# Nanobody mutations against a Bifidobacterium helix-turn-helix protein

The target was a helix-turn-helix domain-containing protein from Bifidobacterium, possibly a single domain of it: MPNTKHAALLTIQEVASVANVSESTVKRWIASGELPRIKLGRRKPNRVRDNRPVRLRIKDVAKLIGATLEDIQTALAGTTGASK

The starting nanobody, numbered sequentially along its chain, was: QVQLQESGGGLVQAGGSLRLSCTYSGQISSIFFMGWFRQAPGKERETVATISWRSGSTQYADAVKGRFTISRDNAKDTVYLEMNSLKPEDTAVYYCASREISRGGGLSYNWGQGTQVTVSS

Here is the predicted structure of the unmutated complex.
Amino acid sequence: MPNTKHAALLTIQEVASVANVSESTVKRWIASGELPRIKLGRRKPNRVRDNRPVRLRIKDVAKLIGATLEDIQTALAGTTGASK
Amino acid sequence: QVQLQESGGGLVQAGGSLRLSCTYSGQISSIFFMGWFRQAPGKERETVATISWRSGSTQYADAVKGRFTISRDNAKDTVYLEMNSLKPEDTAVYYCASREISRGGGLSYNWGQGTQVTVSS
């Protein structure tokens, strides 16, 4: 049966938490092309730098770290301390 | 770095079975996942199966789903690939690999030497 929960976007901080690495490490993965990024919103043509917020697809993160979508979703829920 | 040693390859008739073993040692704390990959002559290396280091979750290439099983035995420091219902198109060199975060935060694969699997018709 197909599962419809595939399009979630993560922040750099969420990826760092799930992968148990620093945000700087996640930024290196983006810069190296290991982790494709999504820029939210329309690019402003008069700016030298592209300051749009960065998002990462959950499926790309899963592939990068060898986790399933469920693993990532569980890790994000667990980082809030919801259960002890 | 993690050191990897494969074994269990060989010649088998179509429809037969093999189990590959990958013994790992060394610095395992930075592993995200381990897996089996294969490369036939003249083709690119492709993913066969992976096992997540933290969760133990497994993933398979479509071509091997239902026929191959990856597993890990922590007591023996070994990852296995059980291959059933083998087909001639499964013929390749099979590599064990670990996906690791290296010094400086970069990602790398650490590769074993490879083991030949030949499936005759």

Every structure here was predicted, and the binding outcomes were computed from those models rather than measured.

## Round 1: I101V and G104T

These two CDR3 mutations were predicted to be beneficial, and the variant became the current lead. I101 had grazed target V21, T25 and W29, while the smaller valine brushed only W29. T104 lay lightly against target R28, without glycine's backbone hydrogen bond to it. Binder F32 gained packing against target A19, which may have helped, though neither mutation could be credited individually.

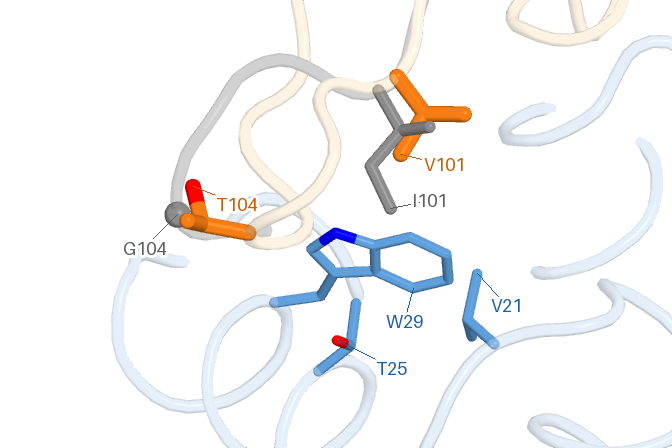
I101V and G104T near target V21, T25 and W29, with old side chains gray, new ones orange and target residues blue. In every panel, a dashed line is a polar contact in that particular model; the description keeps to bonds found in a majority of the models.

## Round 2: S52N and V101W

The modelled interface deteriorated sharply, and no reliable pose emerged. S52 in CDR2 had only skimmed target G66 and D71, as V101 had skimmed target W29. Both replacements added bulk, so crowding was possible at either site.

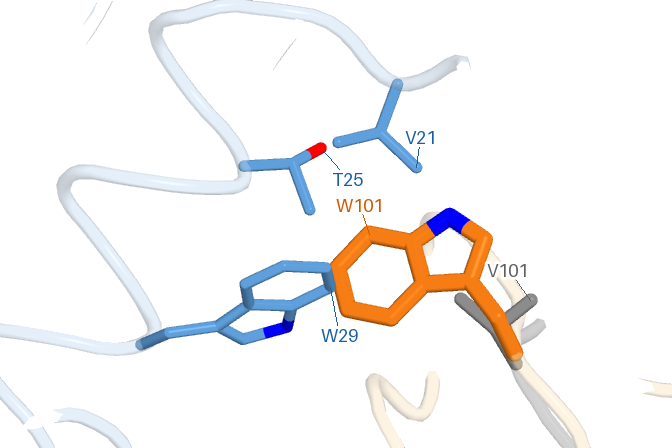
V101W laid onto the earlier design's pose, beside target V21, T25 and W29.

## Round 3: F32L, F33N and L107I

This trio was computed to be highly unfavorable, leaving the nanobody without a convincing placement. In CDR1, F32 had rested on target A19, W29 and I65, and F33 on I65 and G66. CDR3's L107 had covered target W29, E34 and L64. Reshaping three hydrophobic contacts at once, and making one polar, probably disturbed too much packing.

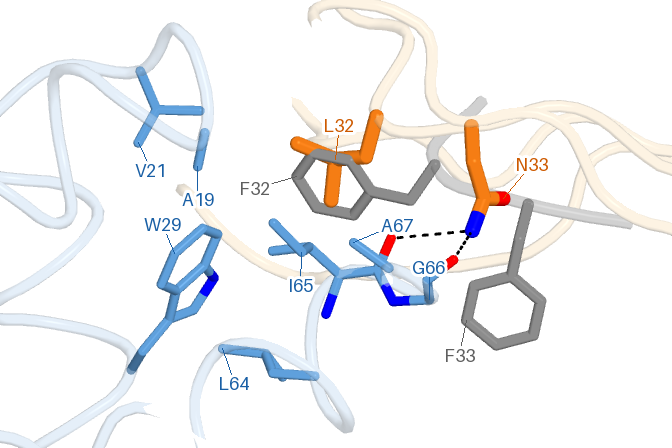
F32L and F33N with target A19, W29, I65 and G66.

## Round 4: V101W

On its own, V101W was expected to reduce affinity severely. Once again the complex could not be modelled with confidence, so this mutation was enough to account for round 2. The space beside target W29 had accommodated isoleucine and valine but apparently could not take an indole ring.

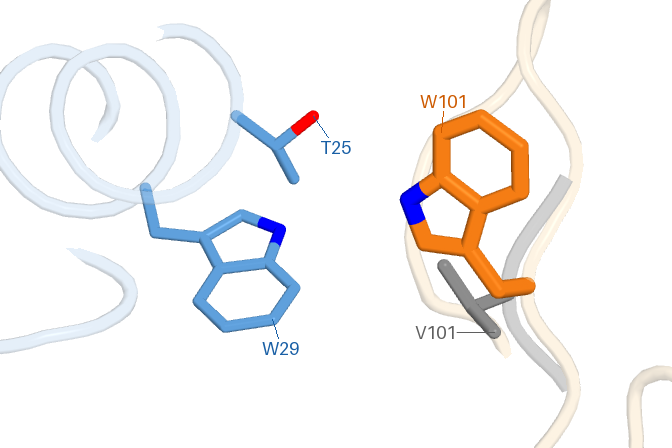
V101W superimposed on the earlier design's pose, near target T25 and W29.

## Round 5: F32W, S52R and L107F

The combination was predicted to be strongly deleterious and gave no dependable pose. All three side chains grew, two on the hydrophobic patch around target W29 and one beside target G66. Steric crowding was a reasonable guess, but its source remained unresolved.

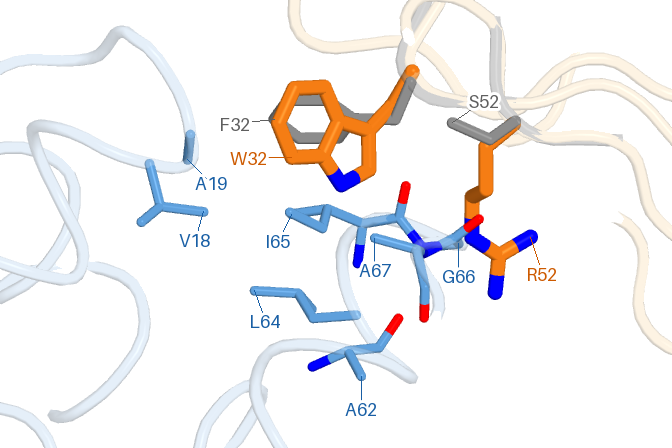
F32W and S52R laid onto the earlier design's pose, near target A19, I65 and G66.

## Round 6: S55W

With this CDR2 mutation, the nanobody was predicted to bind more tightly, and it became the current lead. Serine had made a hydrogen bond to target D71. Tryptophan instead spread across target V18, I65, A67 and D71. Burying that largely nonpolar surface under a broad ring seemed worth more than the lost bond.

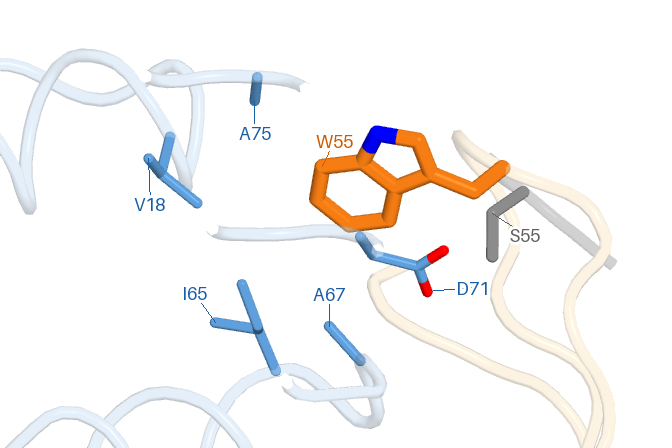
S55W among target V18, I65, A67, D71 and A75.

## Round 7: T104R

T104R was predicted to be neutral and was not kept. In the current lead's model, T104 now made a backbone hydrogen bond to target R28, and arginine did the same. Because the bond used the binder's main chain, the side chain probably mattered little.

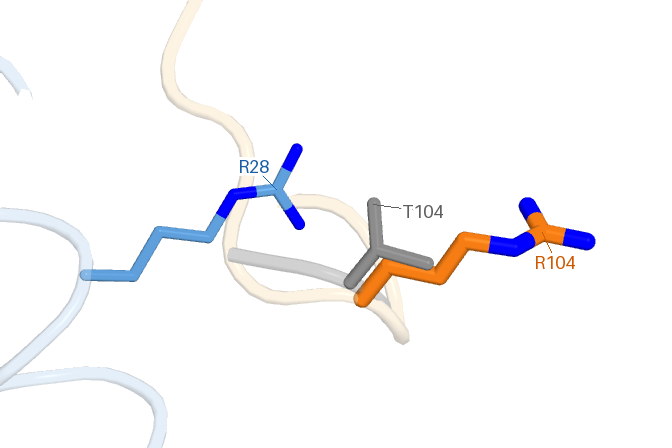
T104R next to target R28.

## Round 8: S52T

Adding a methyl group here was computed to be unfavorable. Threonine kept serine's faint contacts with target G66 and D71 and also grazed A67. Its branched shape may have fitted awkwardly, but the contacts offered no clear explanation.

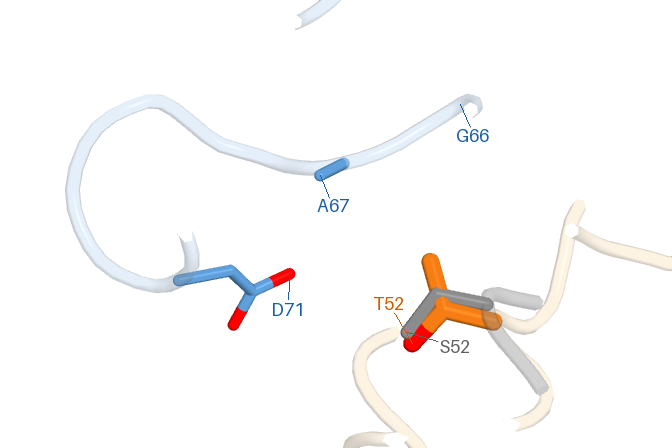
S52T alongside target G66, A67 and D71.

## Round 9: F33L, W55V and S57A

The modelled interface deteriorated badly, with no trustworthy pose remaining. The mutations removed the F33 ring from target I65 and G66, shrank the broad W55 contact, and deleted the S57 hydroxyl that had bonded to target D71. Any of these losses could have contributed.

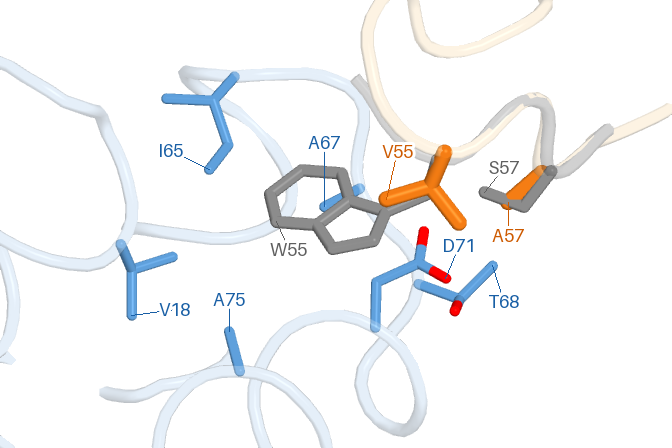
W55V and S57A placed on the earlier design's pose, with target V18, I65, A67 and D71.

## Round 10: F32D and G105A

Together these were expected to reduce affinity greatly, and the binding mode became uncertain. Aspartate put a charge where F32 had met nonpolar target A19, W29 and I65, which would be costly to bury. Alanine may also have strained the loop where G105's backbone had bonded to target W29.

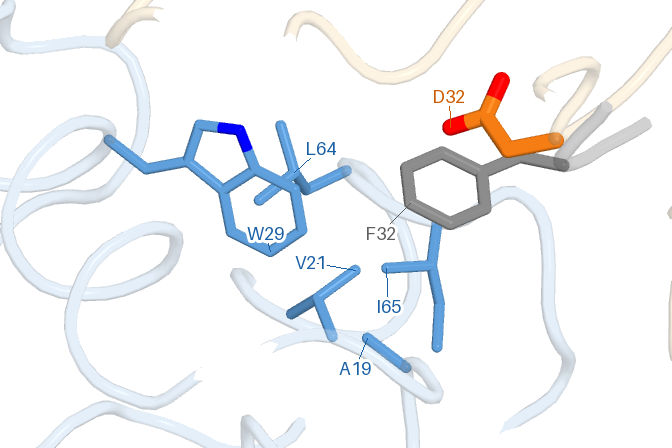
F32D facing target A19, W29 and I65.

## Round 11: L107S

The serine variant was predicted to bind more weakly. It traded leucine's packing on target W29, E34 and L64 for backbone and side-chain hydrogen bonds to E34. Binder G105 lost its bond to target W29, and F32 shifted its contact from target A19 to V21. The new polar contacts apparently could not replace a hydrophobic anchor that also steadied its neighbors.

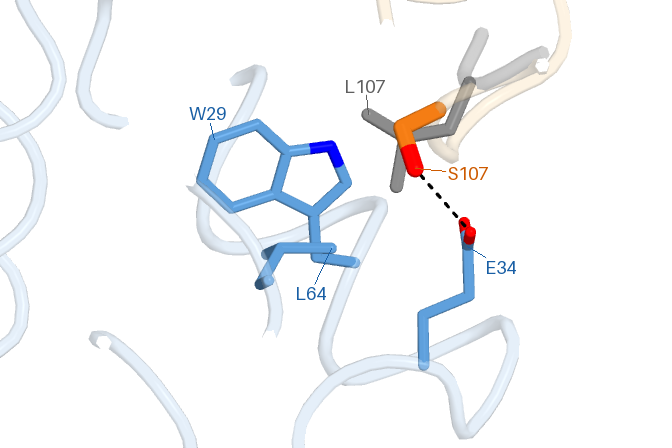
L107S with target W29, E34 and L64.

## Round 12: F32M

The predicted effect of F32M was neutral, so the current lead stayed. Methionine retained packing on target I65 but gave up phenylalanine's contacts with A19 and W29. This suggested that the aromatic ring was dispensable if a hydrophobic side chain still reached I65.

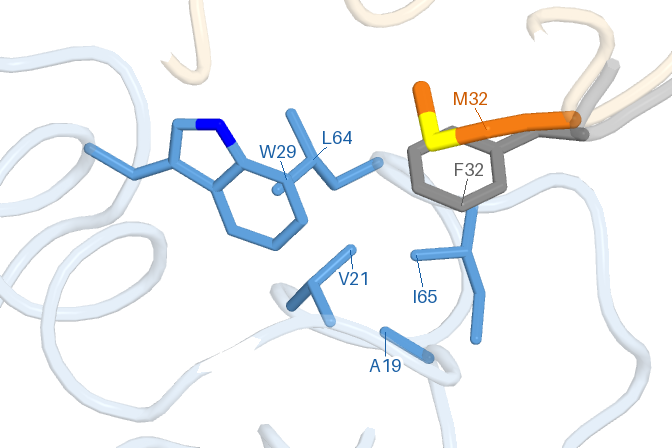
F32M near target A19, W29 and I65.

## Round 13: F33I, W55S and T104G

This set was computed to be very unfavorable and yielded no credible pose. Positions 55 and 104 returned to their starting residues, sacrificing the tryptophan's packing. The starting design had docked with both, which cast suspicion on replacing F33's flat ring against target I65 and G66, though F33I was not tested alone.

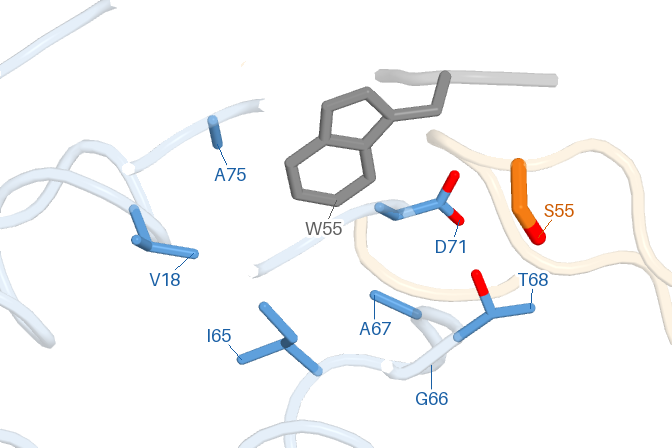
W55S beside target V18, I65, A67 and D71.

## Round 14: G105Y

Tyrosine at this CDR3 position was predicted to be deleterious. It kept the backbone hydrogen bond to target W29 and added packing on T25 and R28, but binder T104 lost its backbone bond to R28. Fitting the ring in place of a flexible glycine may have pulled the loop out of position.

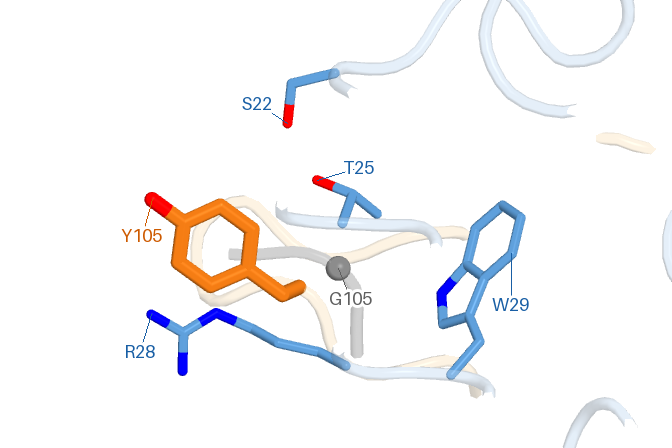
G105Y against target T25, R28 and W29.

## Round 15: F32L, S52N and G106I

The modelled interface improved, making this variant the current lead. L32 packed only on target I65, much as methionine had. Where serine had made slight contact, N52 packed on target G66 and hydrogen-bonded to the backbone of I65 and G66. Position 106 in CDR3 had no persistent target contact as either glycine or isoleucine. An amide reaching exposed backbone was the most plausible gain, although the three mutations were not separated.

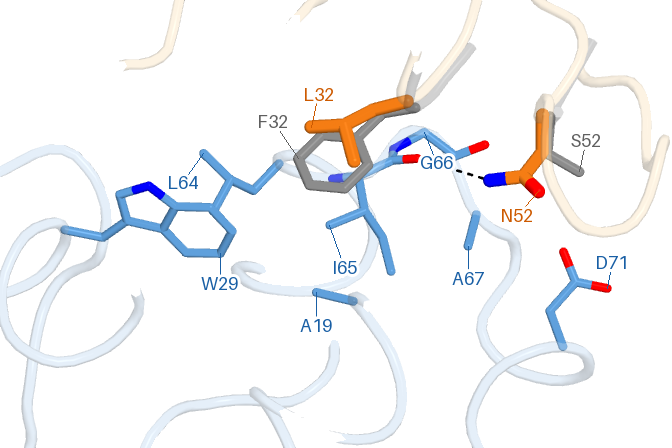
F32L and S52N with target W29, I65, G66 and D71.

## Round 16: W55S

Restoring serine was expected to reduce affinity substantially. The hydrogen bond to target D71 returned, but tryptophan's packing on V18, I65, A67, D71 and, in the current lead, A75 disappeared. Binder Q59 also lost its bond to the backbone of target G66. As in round 6, surface coverage seemed to outweigh one polar contact.

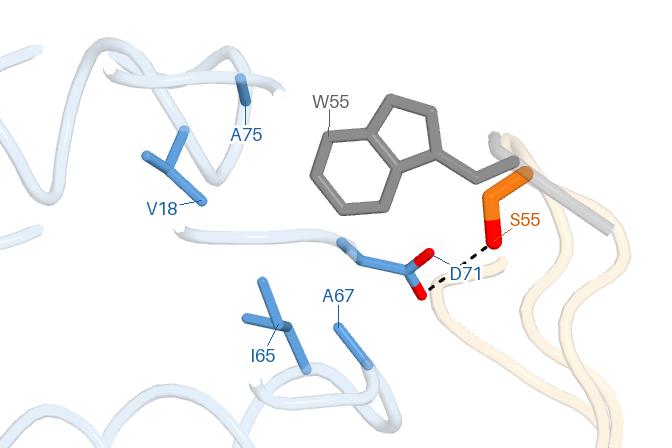
W55S with target V18, I65, A67, D71 and A75.

## Round 17: S57N, T58L and R99K

These mutations were predicted to be markedly deleterious. In CDR2, N57 preserved the hydrogen bond to target D71 and added packing there, while L58 lost threonine's slight contact with target T68. In CDR3, K99 bonded to the backbone of target L64 instead of forming arginine's salt bridge with E34. Losing that ion pair was the likeliest cause, though it was not isolated.

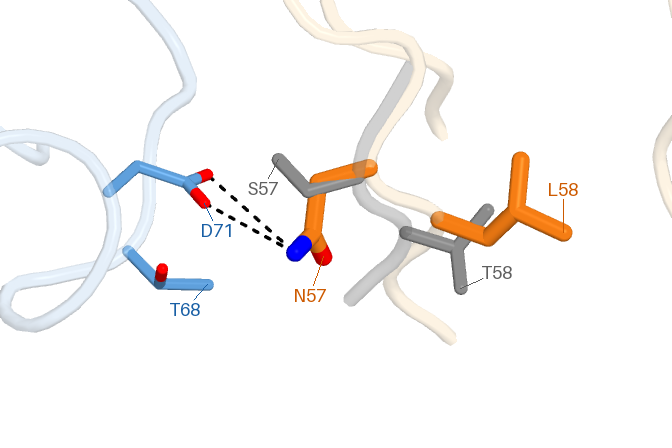
S57N and T58L near target T68 and D71.

## Round 18: W55R

The arginine variant was predicted to bind far more weakly. R55 packed only on target D71, with no salt bridge despite their opposite charges, and left V18, I65, A67 and A75 without tryptophan's cover. Binder R54 gained packing on target N20, apparently too little to compensate. Length alone did not seem to substitute for a broad hydrophobic ring.

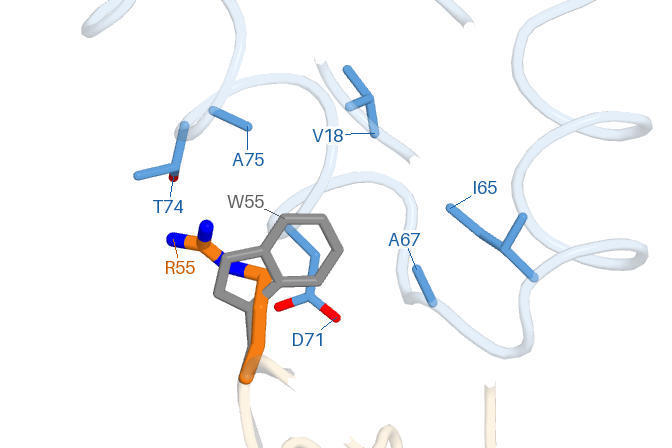
W55R among target V18, I65, A67, D71 and A75.

## The final design

The best design came from round 15 and carried F32L, S52N, S55W, I101V, G104T and G106I. Its interface was confidently modelled, and it was predicted to bind much more tightly than the starting nanobody.

Its sequence was: QVQLQESGGGLVQAGGSLRLSCTYSGQISSILFMGWFRQAPGKERETVATINWRWGSTQYADAVKGRFTISRDNAKDTVYLEMNSLKPEDTAVYYCASREVSRTGILSYNWGQGTQVTVSS

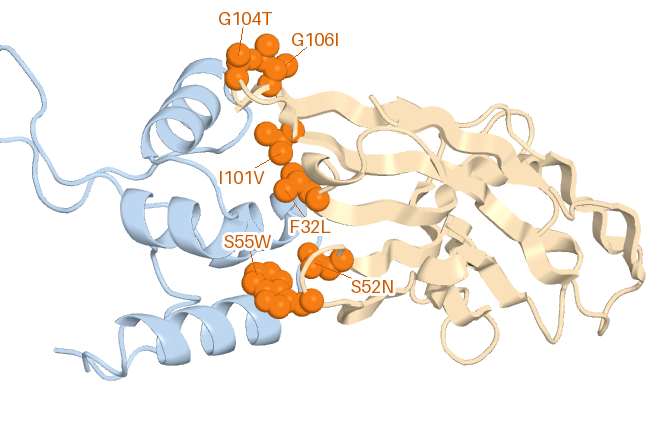
The final complex, with the target pale blue, the binder pale orange and side chains that differ from the start as orange spheres.

## What this target wants from a binder

The predictions favored hydrophobic cover on two target patches. Around target I65, that meant tryptophan at binder position 55, reaching V18, A67 and A75, and leucine, methionine or phenylalanine at 32. F33 also packed there, and every variant replacing it fared poorly, though always with other mutations. On target W29 and L64, the models preferred leucine at binder 107 to serine.

The favored design surrounded this packing with polar contacts. Binder N52, R54 and Q59 hydrogen-bonded to the target backbone at I65/G66, S17/V18 and G66/A67, respectively. Binder S57 bonded to target D71, and R99 paired with target E34. The binder backbone at 104 and 105 held target R28 and W29, with threonine or arginine tolerated at 104 and glycine preferred at 105.

The predictions argued against tryptophan at binder 101, tyrosine at 105 and threonine at 52. Above all, they disfavored giving up hydrophobic packing at 55 or 107 for a polar or charged side chain, even when it added hydrogen bonds.